The target is a putative pre-16S rRNA nuclease from Eubacteriales, or possibly one domain of it. Its site combines a helical face with a neighbouring strand and loop, where hydrophobic side chains lie among charged ones.

Target sequence: MKILGIDLGHARTGFAVSDESGFLASPIGVVPSYNWEKLLPVAAEKIKETGAQKAVVGLPKNMDGTEGESAQNARAFGEKLEALAKVPIIFWDERCTTITAHGYLNESNVRGKKRKAVVDAVAATVILQGYLDAERLKK

The starting design, a 64-residue minibinder: QSEADEIFILLLLRKVEAAERAGRLSDREVRIIKRYIRRFRRRGGNSRNVREAERLLRRYLRRN

Predicted complex (target, then binder):
């Protein structure tokens, strides 16, 4: 099945989609982090356009593993999106994703202001790929 | 051209490397990898990482 990945940032919200077998995630865009009256329909349309049957929302936990306001916000967004789009929503811990993303950026020698922009552009892809890899290990 | 596209190709390269070391790729997964490499090249991409992914995939297919 295809799976949509979502990274809820303060300023930008990123999207990614998997192939039909759930093997590889690829980026499909970034939008401003609109208010939810606008952002929820945008996310639901991404689900419809891609044919995704599930969505994975990044869960930005604190470094100690606790859930602060950002994580609570992500959970609330996912619940509303599930009601609107009628697909299961999975929350995925971003802490492992952050380590992986920094590794890729170091290997690519991306620095300065470009580093933040590249992170924003790929974060949903890294989140979704982490979920896909974990699911593949269960099989 | 895009830094985001290059990070995606690096992720793809890690997948091919993992398959070569300790895993297997299905025929479907090989087709998916080839499809994304072709898409990256159509966008004008020709980085070291995409060339390495192509080389490793070719080597994997010769053994399997």
């Amino acid at each position: 099945m295809k799976i949509l990945g979502i990274d809820l940032g303060h300023a930008r919200t990123g999207f990614a989609v998997s192939d039909e077998s759930g093997f590889l995630a690829s980026p499909i865009g970034v939008v401003p982090s609109y208010n939810w009256e606008k952002l929820l329909p945008v996310a639901a349309e991404k689900i419809k356009e891609t044919g995704a049957q599930k969505a994975v929302v990044g869960l930005p936990k604190n470094m100690d593993g606790t859930e602060g306001e950002s994580a609570q916000n992500a959970r609330a967004f996912g619940e509303k999106l599930e009601a609107l789009a009628k697909v299961p929503i999975i929350f995925w811990d971003e802490r492992c994703t952050t380590i992986t993303a920094h590794g890729y950026l170091n290997e690519s020698n991306v620095r300065g202001k470009k580093r933040k922009a590249v992170v924003d552009a790929v974060a949903a892809t890294v989140i979704l790929q982490g979920y896909l890899d974990a699911e593949r290990l269960k099989k | 051209q895009s830094e985001a596209d290059e990070i995606f190709i690096l992720l793809l390269l890690r997948k091919v490397e993992a398959a070569e070391r300790a895993g297997r790729l299905s025929d479907r997964e090989v087709r998916i990898i080839k499809r994304y490499i072709r898409r990256f090249r159509r966008r004008g991409g020709n980085s070291r990482n995409v060339r390495e992914a192509e080389r490793l995939l070719r080597r994997y297919l010769r053994r399997n």

All structures and changes in binding described here were computed, and none was measured. At the start, the binder's first helix lay across the target's Y104, V118 and V122 and its L24 to P27 stretch, while the second helix sat against the target's F23. Each step added mutations to the current lead and was judged against it.

In step 1, the binder given A4L+I7V+R24Y was predicted to bind far better, and it became the current lead. In the first helix, A4 had only grazed the target's A121 and V122, whereas leucine packed against its P27, V118 and A121. The smaller V7 kept the target's V122 but gave up Y104, L105 and V118. Binder loop residue 24, previously free, made a backbone hydrogen bond to the target's R136. Filling the hydrophobic patch at position 4 was a plausible source of the gain, though no mutation was isolated.

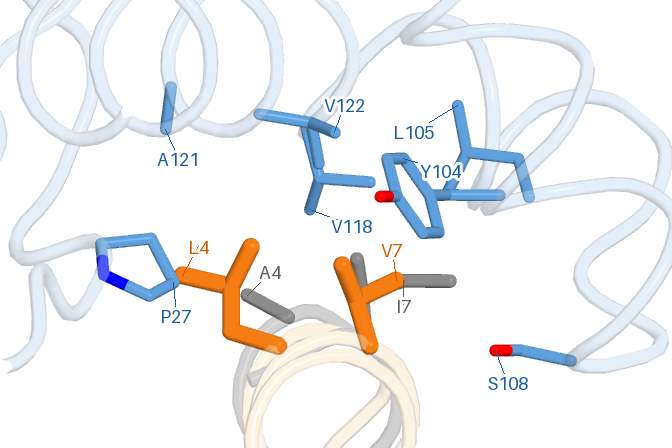
I7V and A4L near the target's P27, V118, A121 and V122, with old side chains gray, new ones orange and target residues blue. These views use one predicted model apiece and draw its polar contacts as dashes; the text follows the consensus of the predictions, so the two can differ.

With L11F+K15P+Y24E, in step 2, the modelled grip weakened. F11 added the target's T125 and V126 to the existing Y104 contact. However, the binder's K15 had lain along the target's F23, L24 and Q129 and formed a salt bridge with D133, and proline kept only F23. E24 lost the bond to the target's R136. Proline also lacks the backbone NH a helix needs, so it may have outweighed any benefit from phenylalanine.

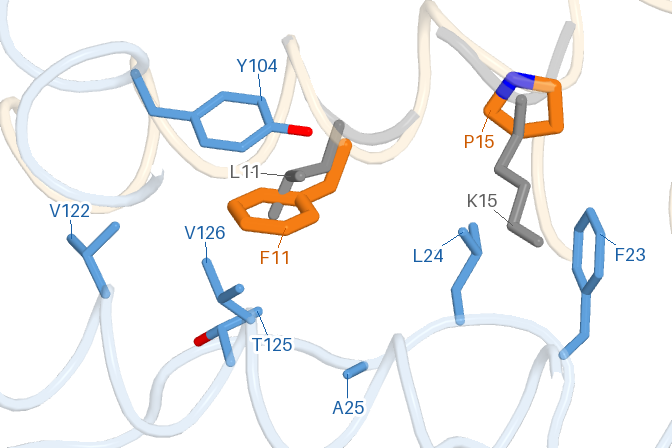
L11F and K15P with the target's F23, L24, Y104, T125 and V126.

When the binder took on E3A in step 3, the predicted result was about the same binding. Alanine lost the salt bridge to the target's K114 but still touched V110 and V118. That ion pair, near the end of the helix, apparently contributed little.

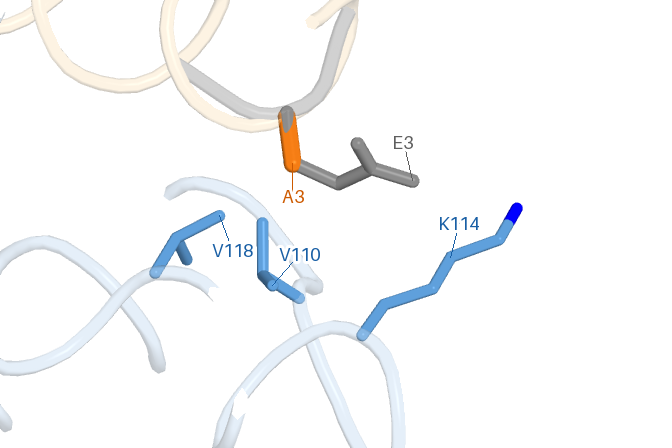
E3A beside the target's V110, K114 and V118.

In step 4, F8L+L10I+K15T made the computed binding far worse. The binder's F8 had covered the target's L24 through P27, and leucine reached only P27. I10 kept the target's Y104 and E107 and added S108, while T15 lost Q129 and D133. The binder's L4 also slipped off the target's P27 and V118. Shrinking positions 8 and 15 together probably left the helix poorly supported.

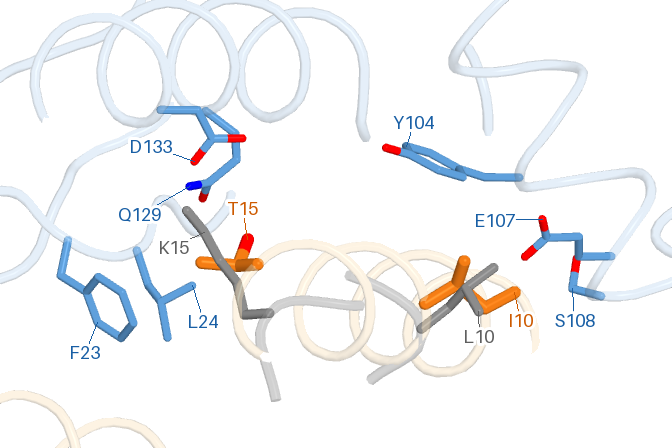
K15T and L10I with the target's F23, L24, Y104, E107 and D133.

Given K15T+A22E+E29Q in step 5, the binder was expected to bind far worse. T15 again fell short of the target's Q129 and D133. In the second helix, Q29 stayed against the target's F23 but lost glutamate's salt bridge to R136, and the binder's Y24 let go of R136 too. Loop position 22 had no steady contact either way. Removing charges that complemented the target was a likely cause.

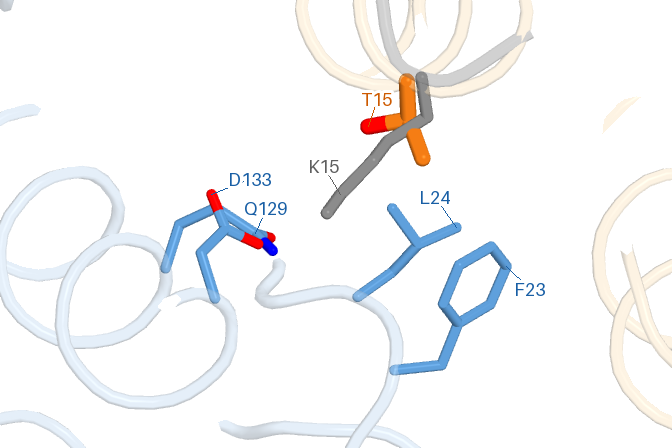
K15T with the target's F23, L24, Q129 and D133.

With R58L, step 6 gave a better predicted grip and a new current lead. Neither side chain at this third-helix position touched the target steadily. Elsewhere, the binder's Y36 gained the target's D19, and its E3 left V118. These small shifts did not clearly explain the gain, which may have come through the binder's own packing.

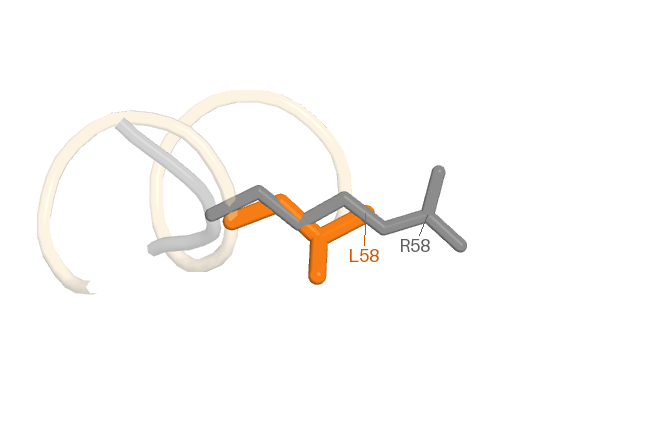
R58L, with no target residue close enough to be drawn.

Adding A22E alone in step 7 brought a predicted loss of binding. This loop position remained clear of the target, and the binder's Y36 lost its contact with the target's D19. The effect was presumably indirect.

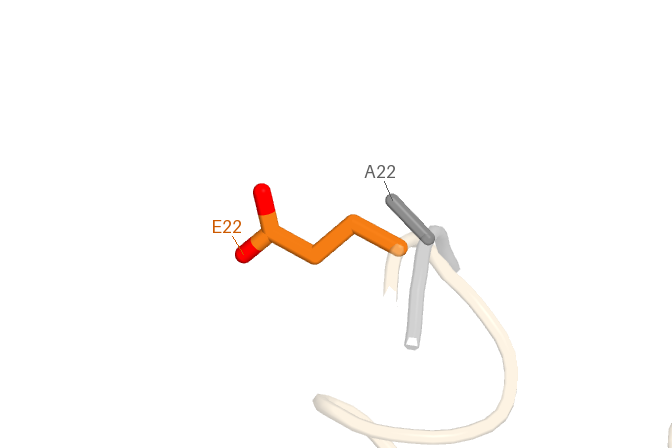
A22E, with no target residue near enough to show.

In step 8, E54K made the modelled binding far worse. The third-helix glutamate had made no steady contact, while lysine packed against the target's L24 and hydrogen-bonded to S26. The pose shifted, separating the binder's L4 from the target's A121, F8 from A25, and Y24 from R136. The new contacts seem to have come at the expense of a better placement.

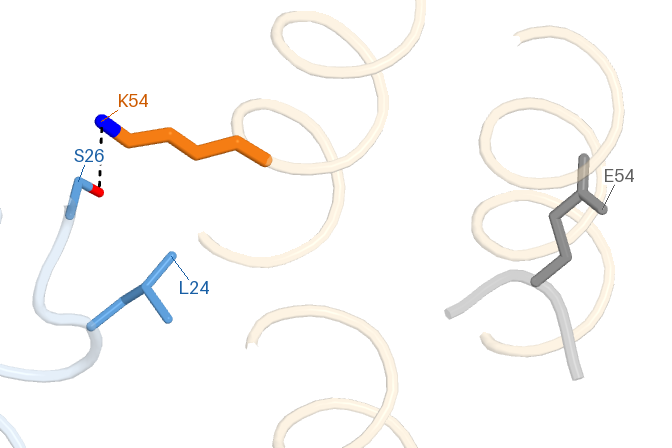
E54K by the target's L24 and S26, with the old binder laid onto the new pose.

Given S2E+E6R+K15T in step 9, the binder was predicted to bind far worse, and it could not be placed on the target with confidence. Beforehand, its S2 had been free and its E6 had only brushed the target's S108, while K15 had paired with the target's D133. That made K15T the main suspect, but no new contacts could be trusted.

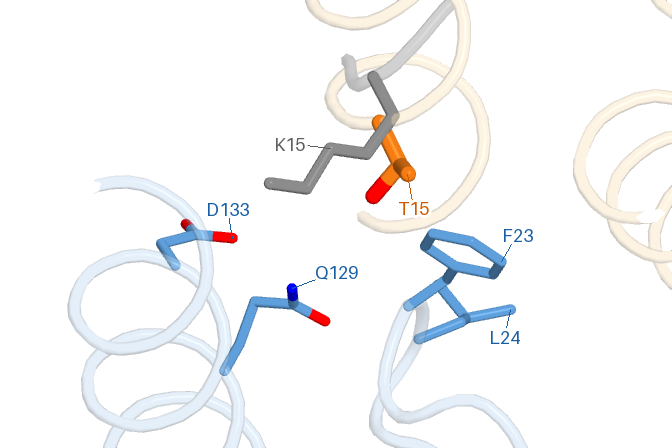
K15T with the target's F23, L24, Q129 and D133.

With L25F, in step 10, the computed grip was weaker. Both side chains at this loop position packed against the target's F23, so the ring gained no new partner, and the binder's L12 lost the target's L24. The extra bulk may have disturbed the local fit.

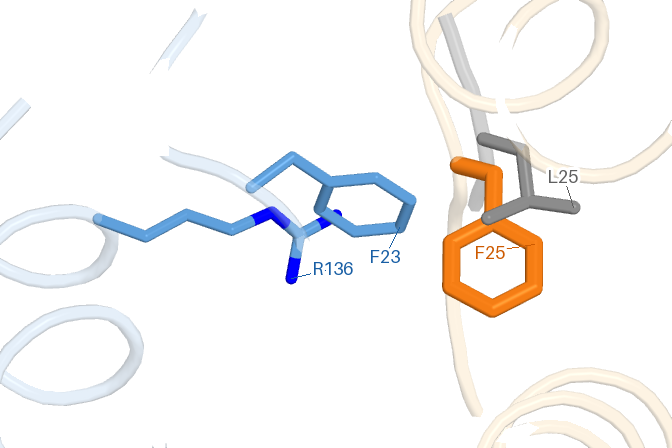
L25F beside the target's F23 and R136.

Taking on L11M+R14Q+L25R in step 11 resulted in poorer predicted binding. M11 added the target's T125 to Y104. Q14 traded a salt bridge with the target's E107 for packing and a hydrogen bond with Y104. R25 left the target's F23 and bonded to the backbone of R136, bringing like charges together, while the binder's Y24 lost its own bond there. Either the lost ion pair or the repulsion could have been responsible.

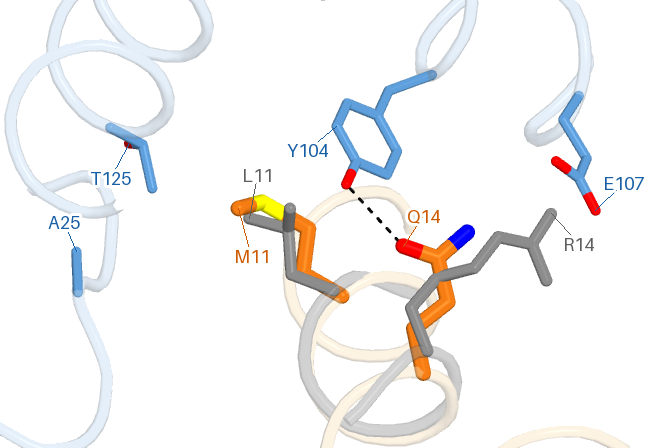
L11M and R14Q with the target's Y104, E107 and T125.

In step 12, L11M+A22E+L61V made the expected binding better, and this variant became the current lead. Where leucine had touched only the target's Y104, the longer, flexible methionine also reached T125 and V126. The binder's K15 regained the target's F23, although its F8 and L12 lost L24. Binder positions 22 and 61 remained away from the target. Since A22E had hurt on its own, M11 was the likeliest contributor, but the third-helix L61V could not be excluded.

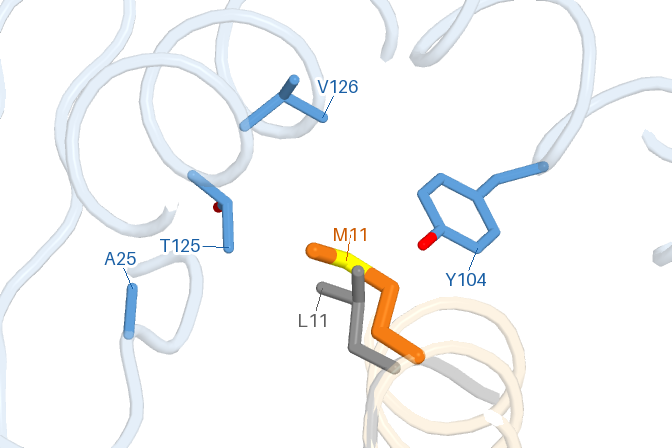
L11M with the target's A25, Y104, T125 and V126.

Given Q1S+E3A+E6R in step 13, the binder was predicted to bind no differently. S1 grazed the target's V118, A3 again lost K114, and R6 turned a faint touch on the target's S108 into a hydrogen bond to its backbone. This end of the binder seemed tolerant.

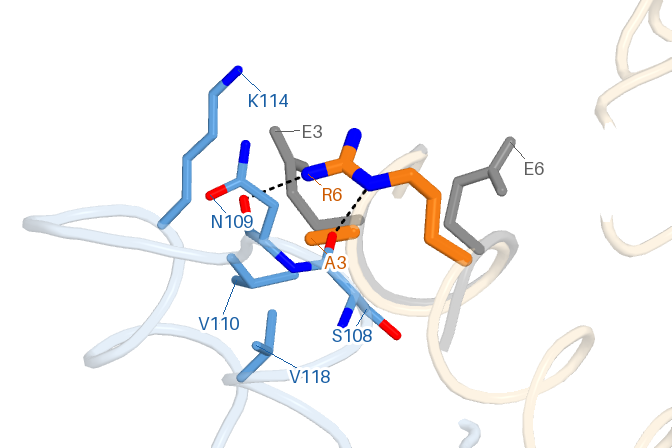
E3A and E6R near the target's S108, V110, K114 and V118.

With E3A+D5N+E54K, in step 14, the modelled grip was far weaker. A3 kept only the target's V110, and position 5 stayed out of contact. K54 again engaged the target's L24 and S26 in a shifted pose, and the binder's L25 and E29 came off the target's F23. The earlier single mutations pointed to E54K as the cause.

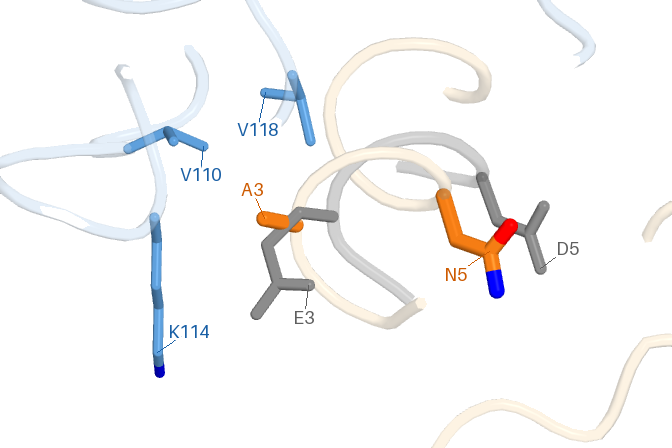
E3A and D5N near the target's V110, K114 and V118.

When the binder took on L4Y+I32K+Y36Q in step 15, the result was a predicted drop in binding. Y4 kept leucine's partners and added the target's G29, but the binder's F8 lost P27. In the second helix, K32 still touched the target's F23 and formed a salt bridge with D19, while the binder's R35 lost its bridge to the target's E20. Q36 hardly reached the target's L24 and lost D19, both of which tyrosine had packed against. Crowding at position 4 or thinner packing at 36 may explain the drop.

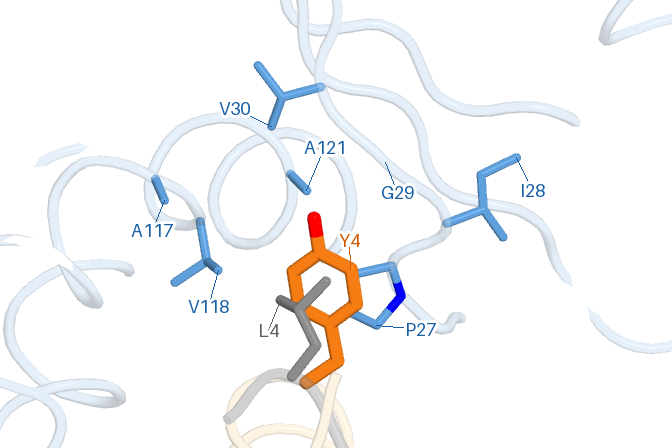
L4Y among the target's P27, G29, V118 and A121.

In step 16, M11D alone made the computed binding far worse. Aspartate hydrogen-bonded to the target's Y104 but no longer reached T125 or V126. A short, charged side chain is costly to bury, and it probably suited this largely nonpolar patch badly.

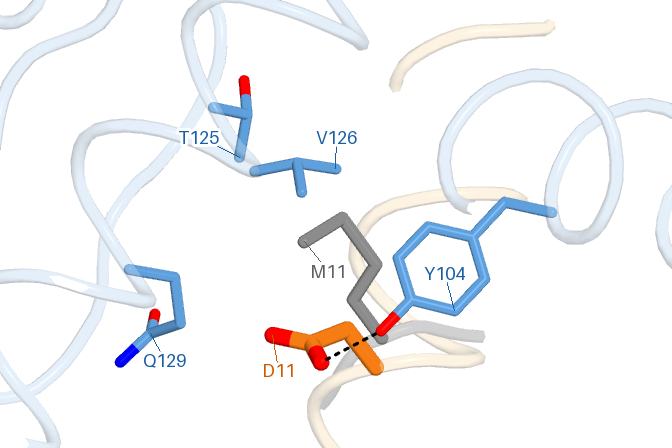
M11D with the target's Y104, T125, V126 and Q129.

Given L25K in step 17, the binder was expected to bind about as well. Lysine left the target's F23, packed against R136 and hydrogen-bonded to the backbone of R136 and K139, while the binder's Y24 lost its bond to R136. The exchange appeared roughly even, so a positive charge here was not harmful in itself.

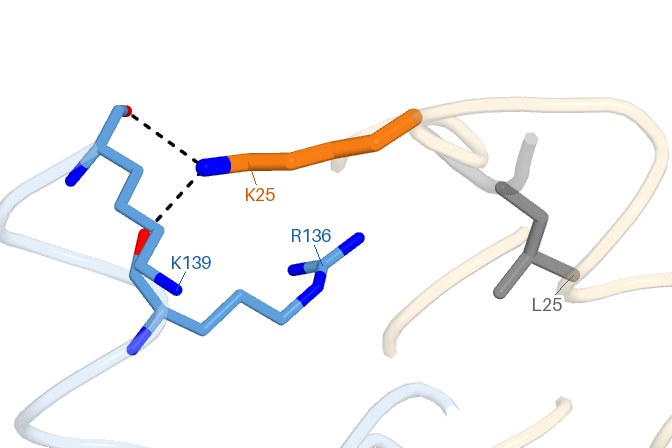
L25K by the target's R136 and K139, with the old binder laid onto the new pose.

With Y24S, in step 18, the predicted grip was essentially unchanged. Serine kept the backbone hydrogen bond to the target's R136, suggesting that the aromatic ring was dispensable.

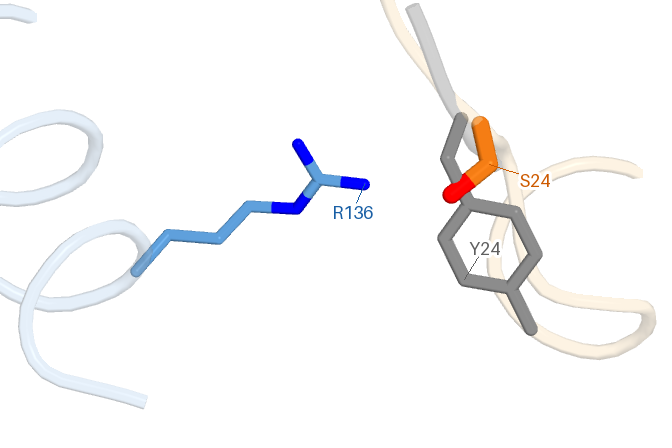
Y24S beside the target's R136.

Taking on M11Q+R14H+K15D in step 19 brought a large predicted loss of binding, with no reliable placement on the target. The mutations replaced the methionine that had packed on the target's Y104, T125 and V126, along with the basic partners of its E107 and D133. Aspartate at 15 would also be expected to repel the target's D133, though the individual effects could not be separated.

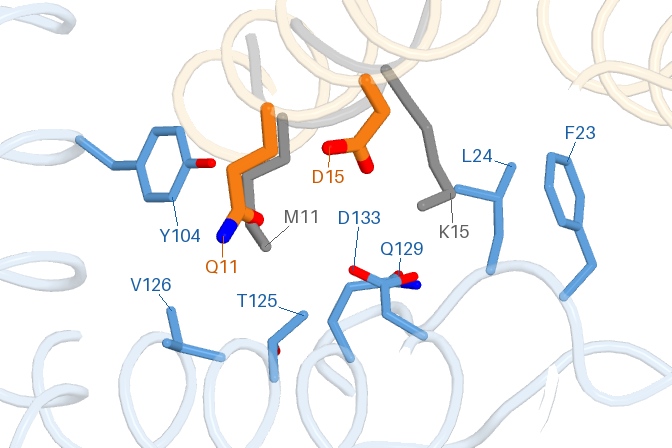
K15D and M11Q near the target's F23, Y104, V126 and D133, with the variant laid onto the earlier design's pose.

The best design overall was the lead from step 12, carrying A4L+I7V+L11M+A22E+R24Y+R58L+L61V. It was predicted to bind far better than the start, and its interface was modelled with confidence.

Final sequence: QSELDEVFILMLLRKVEAAEREGYLSDREVRIIKRYIRRFRRRGGNSRNVREAERLLLRYVRRN

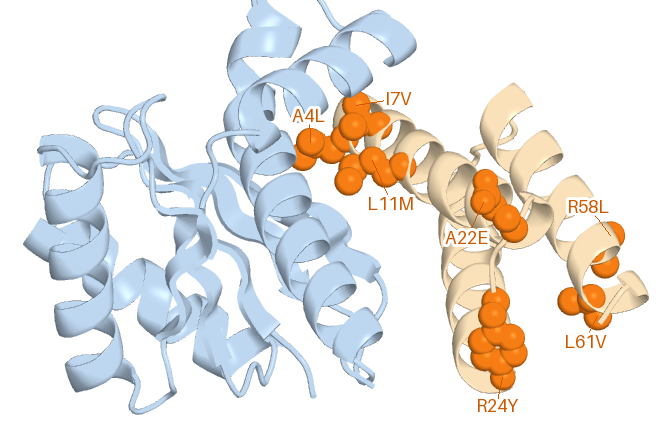
The final complex, with the target pale blue, the binder pale orange and side chains that differ from the start as orange spheres.

The predictions favored a binder whose first helix presented a hydrophobic face: leucine at 4 against the target's P27, V118 and A121, valine at 7 against V122, phenylalanine at 8 over A25 to P27, and methionine at 11 against Y104, T125 and V126. They also favored complementary charges, with the binder's K15 at the target's D133, R14 at E107 and E29 at R136. Every variant that replaced K15 fared worse, although each carried other mutations. The best design also kept binder residues I32, I33 and Y36 packed around the target's F23 and L24, and leucine at 58, which helped without a direct contact. There was freedom at the binder's N-terminus, and room for serine at 24 or lysine at 25. The predictions argued against aspartate at 11, short or acidic side chains at 15, phenylalanine at 25, and lysine at 54, whose new contacts came with a shifted pose.